Mutational analysis of a nanobody designed against DndE

The starting design is a nanobody (VHH) modelled against a largely helical surface of the DNA sulfur modification protein DndE, which it meets with all three CDR loops. All structures and binding effects described here are predicted by computation, and none comes from experiment.

Target sequence: MGFRLKTSIQTKEIFEELGSRMNLKPFALCKLAISISLSNSEPIENYESIDNNGLELNRQTITNQYDTLFKTLLEQHAGRHLSDDEYFPNQVKLHIDRGALMLKNRYNYSSNLEHFITQIVQENNNL

Starting nanobody: DVQLVESGGGLVQAGGSLGLSCAASGTISTLSWVGWYRQAPGKQREMVATSLVAGLIVYADSAKGRFTISRDNAKNTVYLQMNSLKPEDTAVYYCNYLDLRSRSPDDDYWGQGTQVTVSS

A model of the two together, with the target as the first chain:
């Protein structure tokens, strides 16, 4: 159903900064942001994304052959079935925007890029 | 290029256990998703377990509570411990690796698969 989403302008700015520093393309940053957002148990419906003025990204570019995995991840996090429109673009956008802010905050408190990467890939002992 | 080789498959009685390994020929990126999928004859490939960044692990409902995914970054190896096996778990099991630093969204890697057969 939905083919595209637009991030917040804040997410665009975060992805430009982190993309340059980490040599990551926006589609990789989306996967990273979604993963970080999913580690936060707060319901995504409580997150208020204030605009749609950022990056425009295609569903194919974000999810590709992993679309079913993404939907499973978001449904398990929500604790319920999601219709296709609730899943994409609605909840995917919210997870990207929330995850981008979480990434920026973790990056800002890290001593260097290597420490930042180590913290975002650590196993369960830091949850 | 990374090549993935699964091992540990075989024949096991229902109720038994089996440990699968997936060895990578090169360094597995720390910024990566790794997973196990399976495909039974005449069925579509399905996700069994995926290990994401930030310590997030997801299991299919059919695997939850019975299977455990883990990784050993020093050995570039991903594991799937399967307990309480059922005949319905009979399938070819594939490991999967997606490097988040890849230049293309469709640059992922798959192993050749290892057969798991659970007899009643």
């Amino acid at each position: 159903m939905g083919f595209r989403l637009k991030t917040s302008i804040q997410t665009k700015e975060i992805f430009e900064e982190l993309g340059s520093r980490m040599n990551l393309k926006p589609f990789a940053l989306c996967k990273l942001a979604i993963s970080i957002s999913l580690s936060n148990s707060e319901p995504i419906e409580n997150y208020e994304s204030i605009d749609n003025n950022g990056l425009e990204l295609n569903r194919q570019t974000i999810t590709n052959q992993y679309d079913t995995l993404f939907k499973t991840l978001l449904e398990q996090h929500a604790g319920r079935h999601l219709s296709d429109d609730e899943y994409f673009p609605n909840q995917v956008k919210l997870h990207i925007d929330r995850g981008a802010l979480m990434l920026k905050n973790r990056y800002n408190y890290s001593s260097n890029l290597e420490h930042f990467i180590t913290q975002i890939v650590q196993e369960n002992n830091n949850l | 290029d990374v090549q993935l080789v699964e091992s540990g498959g075989g024949l096991v009685q229902a109720g038994g256990s089996l440990g699968l390994s997936c060895a990578a020929s090169g360094t597995i990126s720390t910024l990566s998703w790794v997973g196990w999928y399976r495909q039974a004859p005449g069925k579509q490939r399905e996700m069994v377990a995926t290990s994401l960044v930030a310590g997030l692990i997801v299991y299919a409902d059919s695997a939850k509570g019975r299977f455990t995914i883990s990784r050993d970054n020093a050995k570039n190896t991903v594991y799937l411990q399967m307990n309480s096996l059922k005949p319905e778990d009979t399938a070819v099991y594939y490991c999967n690796y997606l490097d988040l630093r890849s230049r293309s969204p469709d640059d992922d890697y798959w192993g050749q698969g290892t057969q798991v057969t659970v007899s009643s």

Residues are numbered sequentially along each chain, not by an antibody scheme. In CDR1, T30 and L31 lie against the target helix bearing I117 and V121, while W33 contacts target K31, L69 and F70 and hydrogen-bonds to S35. CDR2 spans target L32, L38, L69 and L73. CDR3 covers target L24, F27, K31 and L32 and forms hydrogen bonds with the loop from N64 to Y66. Each candidate is a mutant of the reference, meaning the best nanobody so far, and is compared with it.

1. R103D reverses the charge of a CDR3 residue that only grazes target K25 and F27. Computed binding is essentially unchanged, and the starting design remains the reference. The aspartate makes the same marginal contacts, apparently without engaging the lysine closely enough to profit from its opposite charge.

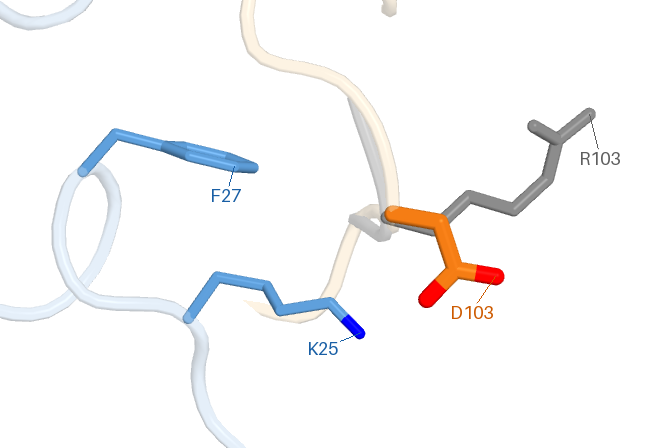
R103D is shown with the old side chain in gray, the new one in orange, and target K25 and F27 in blue. Only one of the repeated predictions is pictured each time, with dashes for its possible hydrogen bonds; some don't hold up in repeat predictions, and the text doesn't count them.

2. L31R puts arginine in place of the CDR1 leucine that rests on target I117 and V121. The mutation is expected to reduce affinity sharply and is discarded. The candidate has no reliably predicted binding arrangement, so its contacts cannot be described. A long, charged side chain is probably costly to bury against these hydrophobic residues.

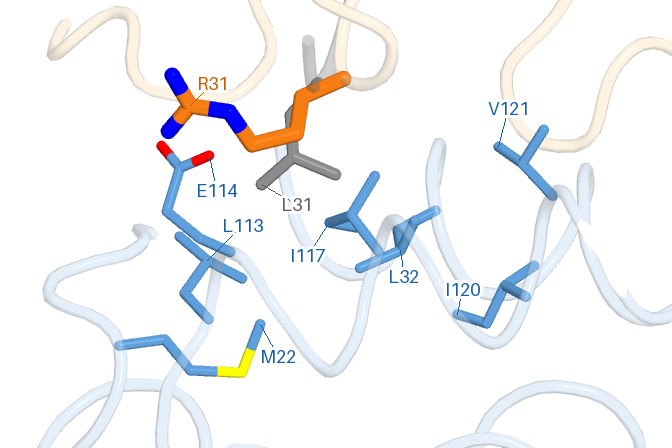
L31R is shown with nearby target residues, including M22, L32, I117 and V121.

3. V58I enlarges the CDR2 valine that contacts target L73. Computed binding holds level, and valine stays. Isoleucine meets the same leucine, suggesting that either branched side chain serves and that the extra carbon adds little.

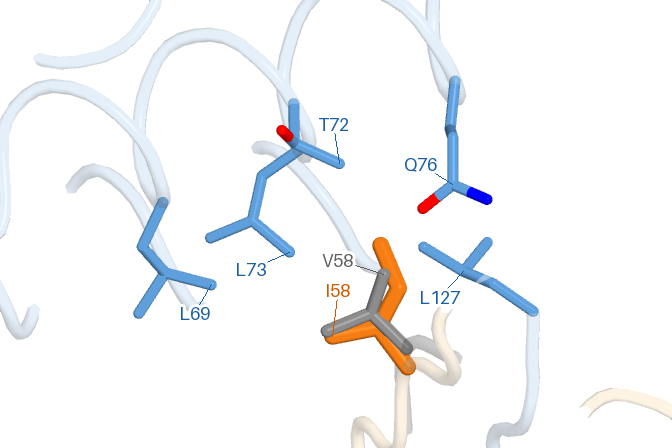
V58I appears beside target L69, T72, L73 and Q76.

4. G55P introduces a rigid proline at a CDR2 glycine that brushes target Q122 and E123. No appreciable change in affinity is expected, so the reference stands. Proline makes no persistent contact with the target, which implies that the glycine's light contacts contribute little.

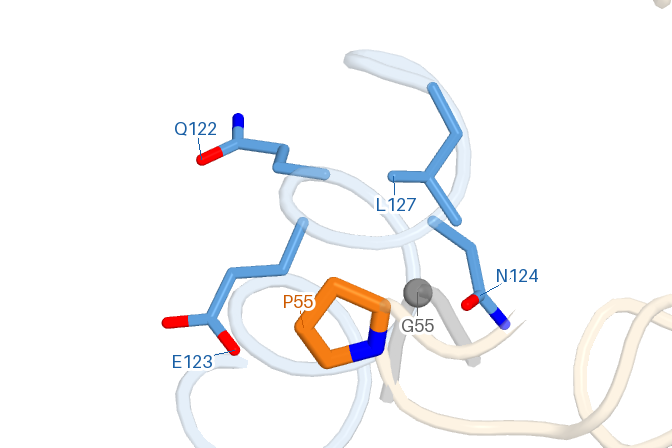
G55P is drawn with target Q122, E123, N124 and L127.

5. S102T adds a methyl group to a CDR3 serine at the fringe of target F27. Computed binding stays about the same, and the mutation is not kept. Threonine remains just as peripheral, which may explain the result. A new contact between nanobody A54 and target I36 brings no evident benefit.

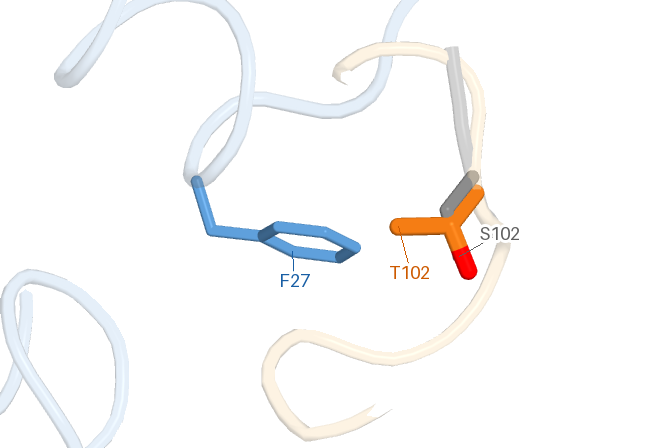
S102T is shown next to target F27.

6. G55Q places a long polar side chain at the glycine bordering target Q122 and E123. This candidate is expected to bind much as the reference does, and glycine is retained. The glutamine only skims Q122 and presumably remains mostly in solvent.

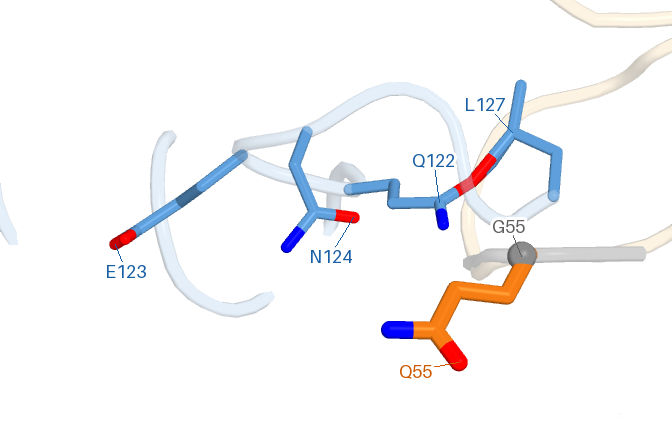
G55Q appears with target Q122, E123, N124 and L127.

7. L98V shortens the CDR3 leucine lying against target K31 and Y66. Predicted affinity is little altered, leaving the reference in place. Valine preserves both contacts, and nanobody D107 gains a salt bridge to target K31. The smaller hydrophobic residue seems adequate, although the added ion pair yields no net gain.

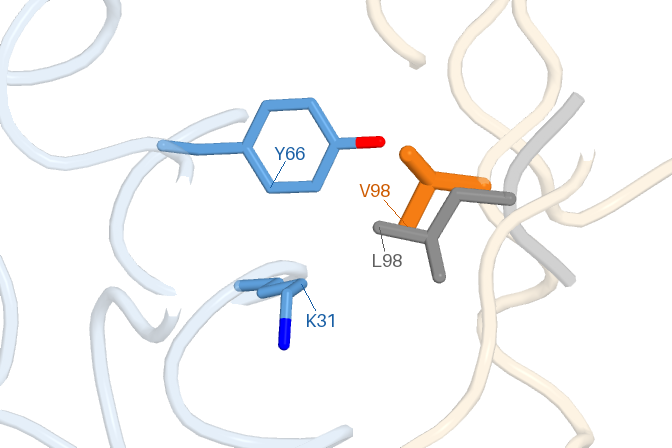
L98V is drawn alongside target K31 and Y66.

8. G55N substitutes asparagine for the glycine that lightly touches target Q122 and E123. Computed binding is again about level, and the mutation is set aside. Asparagine packs against both residues and forms a hydrogen bond between its backbone and that of target V121. The added contacts do not explain the flat outcome, though the cost of desolvating polar groups may offset them.

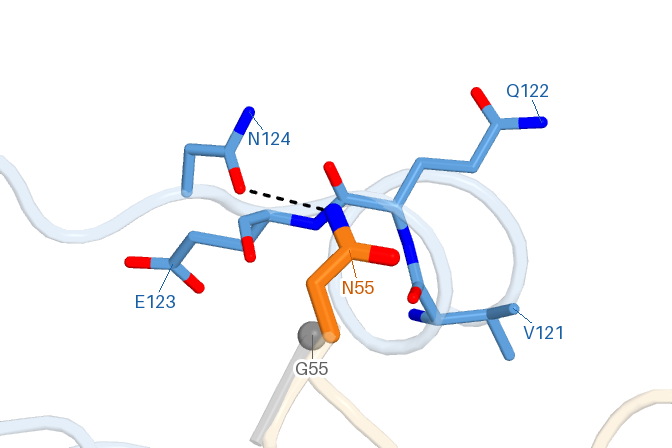
G55N is shown with the target stretch from V121 to N124.

9. L31I exchanges the leucine on target I117 and V121 for its isomer. Affinity is expected to remain similar, and leucine stays. Isoleucine retains the contact with I117 but not with V121, suggesting that the site tolerates a change of shape when hydrophobic character is preserved.

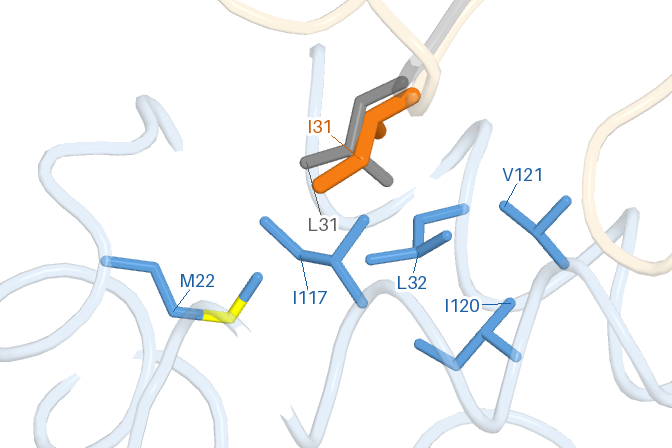
L31I appears among target M22, L32, I117, I120 and V121.

10. L31N replaces that same leucine, in contact with target I117 and V121, with a polar residue of similar size. Computed binding goes down steeply, and the candidate is dropped. Asparagine still reaches I117, but nanobody T30 loses target V121, and nanobody A54 loses its backbone hydrogen bond to target I120. Read with the arginine and isoleucine results, this points to a need for a nonpolar side chain at nanobody position 31.

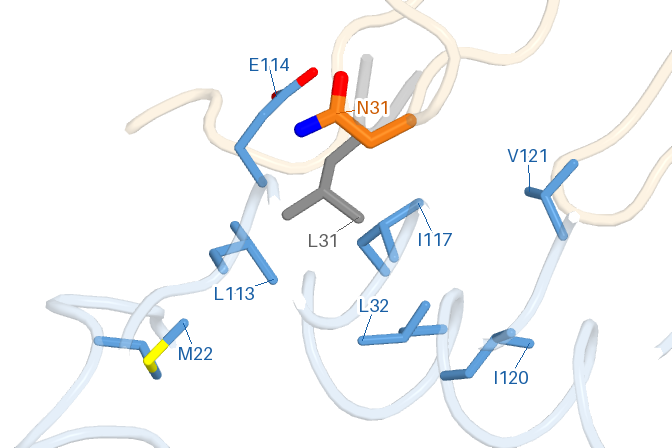
L31N is drawn with surrounding target residues, including I117, I120 and V121.

11. S104Y installs an aromatic ring at a CDR3 serine that makes only glancing contact with target F27. Computed binding shows no clear shift, so serine is kept. Tyrosine could in principle stack with phenylalanine, but here it hardly meets F27, perhaps because the loop does not direct it toward the ring.

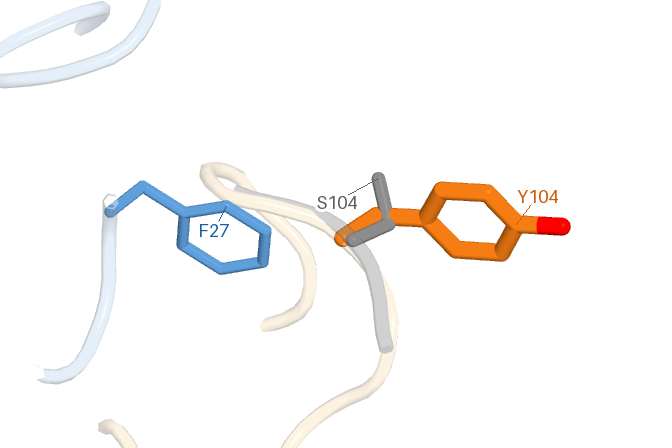
S104Y is shown near target F27.

12. L56Q converts the CDR2 leucine that contacts target L38 to glutamine. The mutation is expected to enhance affinity, and this candidate becomes the reference. Glutamine lies against target L38 and S39 and hydrogen-bonds to the L38 backbone. Its likely advantage is that its methylene groups preserve packing while its amide engages the main chain, which a leucine side chain cannot do. Neighboring contacts also shift and may contribute. Nanobody W33 gains target L73, and nanobody L52 and A54 gain target S35. Meanwhile nanobody V53 leaves target L32, and the backbone hydrogen bonds from nanobody A54 and Y59 to target I120 and Q76, respectively, are lost.

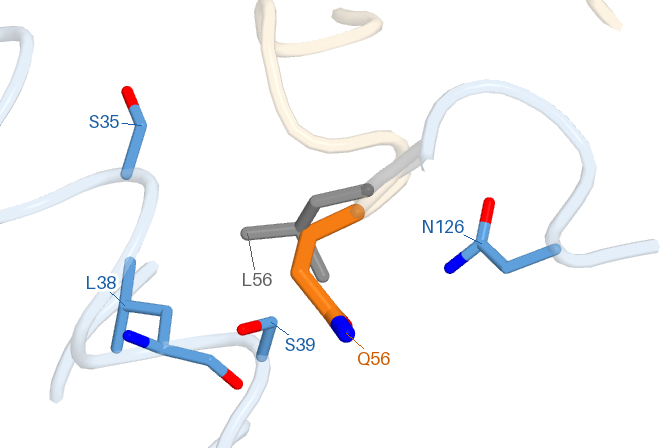
L56Q appears with target S35, L38, S39 and N126.

13. A54T, made in the L56Q background, enlarges a CDR2 alanine that now sits against target S35 and I36. Computed binding goes up, making the double mutant the reference. Threonine keeps both contacts, adds target E123, and forms a main-chain hydrogen bond with the backbone of target N124. Nanobody V53 gains target I120, and nanobody Q56 gains hydrogen bonds to the target backbone at S35 and S39, although nanobody T30 loses target V121. The modest added bulk plausibly seats CDR2 more snugly between the S35 helix and the target's C-terminal loop.

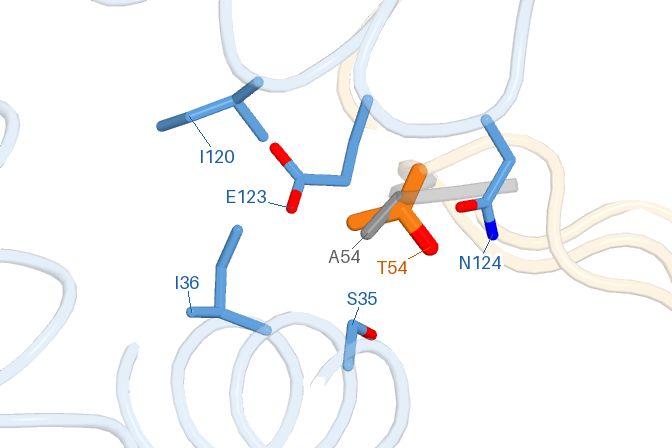
A54T is drawn with target S35, I36, I120, E123 and N124.

14. R103K changes a CDR3 arginine that, in the current reference, hydrogen-bonds to the backbone of target N23 and lies against the like-charged K25. Expected affinity is about the same, and arginine remains. Lysine bonds to both the backbone and the side chain of N23 and no longer sits against K25. These changes may cancel, or, as the aspartate result also suggests, the position may simply matter little.

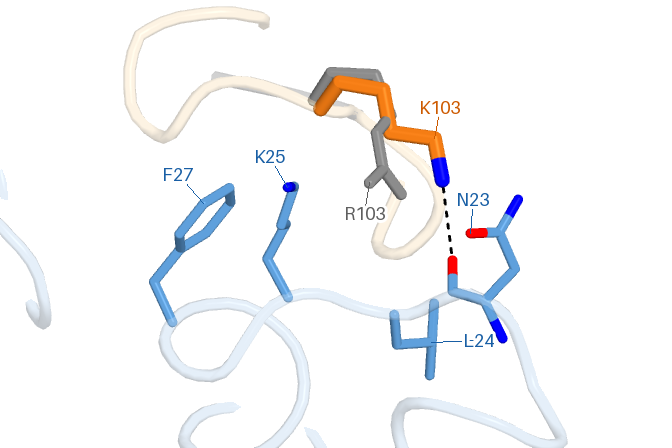
R103K is shown beside target N23, L24, K25 and F27.

15. N96D gives a negative charge to the CDR3 position whose asparagine hydrogen-bonds to target Y66. The mutation is expected to reduce affinity and is not carried forward. Aspartate keeps the hydrogen bond and also packs against the tyrosine, so the local contacts do not account for the decline. Elsewhere, nanobody V53 and R103 lose their packing with target I120 and K25, respectively. One possible cause is the penalty for partly burying a carboxylate.

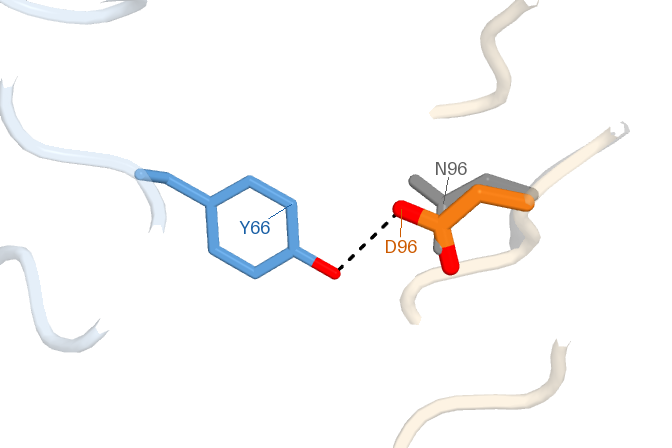
N96D appears next to target Y66.

16. N96T replaces the same asparagine, bonded to target Y66, with a shorter, branched residue. Computed binding goes down, and the reference keeps its asparagine. Threonine has no stable contact with the target. Nanobody V53 also loses target I120, while nanobody Q56 loses its bond to the target S35 backbone and its packing against S39. Together, the two substitutions suggest that this position needs a side chain that is both uncharged and able to reach Y66.

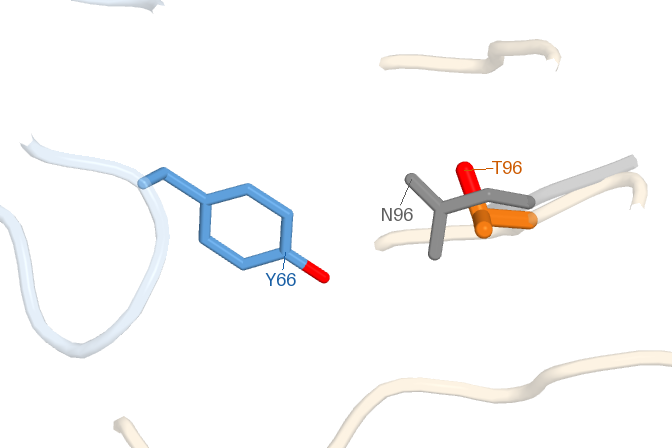
N96T is drawn with target Y66.

The best design overall is candidate 13, which carries A54T and L56Q. Its computed binding is far stronger than that of the starting design, and its interface is predicted with confidence.

Final nanobody: DVQLVESGGGLVQAGGSLGLSCAASGTISTLSWVGWYRQAPGKQREMVATSLVTGQIVYADSAKGRFTISRDNAKNTVYLQMNSLKPEDTAVYYCNYLDLRSRSPDDDYWGQGTQVTVSS

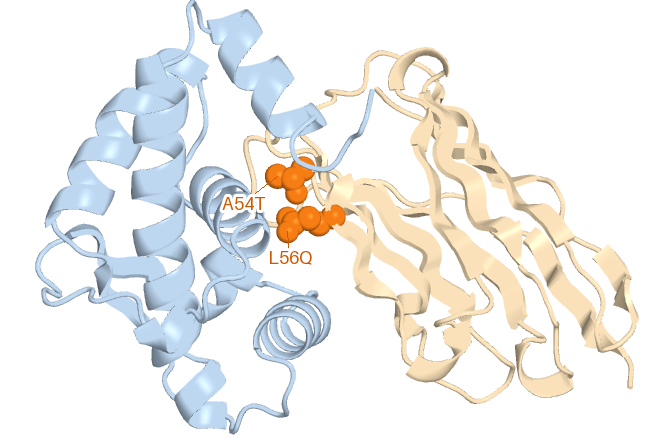
The whole final complex is shown with the target in pale blue, the nanobody in pale orange, and the side chains introduced by A54T and L56Q as orange spheres.

For this target, the predictions favor a binder that combines hydrophobic packing with well-placed neutral polar groups. Nanobody position 31 is best given an aliphatic residue, leucine or isoleucine, against target I117. In CDR2, threonine is favored over alanine at position 54, where it spans target S35, I36 and E123. Glutamine is favored over leucine at position 56, where it bonds to the target backbone at S35 and S39. At position 96, asparagine is the preferred partner for target Y66.

Much of the remaining modelled interface lies on target L69 and L73, covered between them by nanobody W33, M47, T50, L52 and V58, and on target Y66, surrounded by nanobody Y37, L98, D108 and W110. Of these positions only 58 and 98 are varied here, and each accepts another aliphatic side chain. The predictions argue against charged or polar residues at nanobody position 31, and against aspartate or threonine at 96. They show no advantage for the substitutions tried at nanobody positions 55, 102, 103 and 104, even where new contacts appear.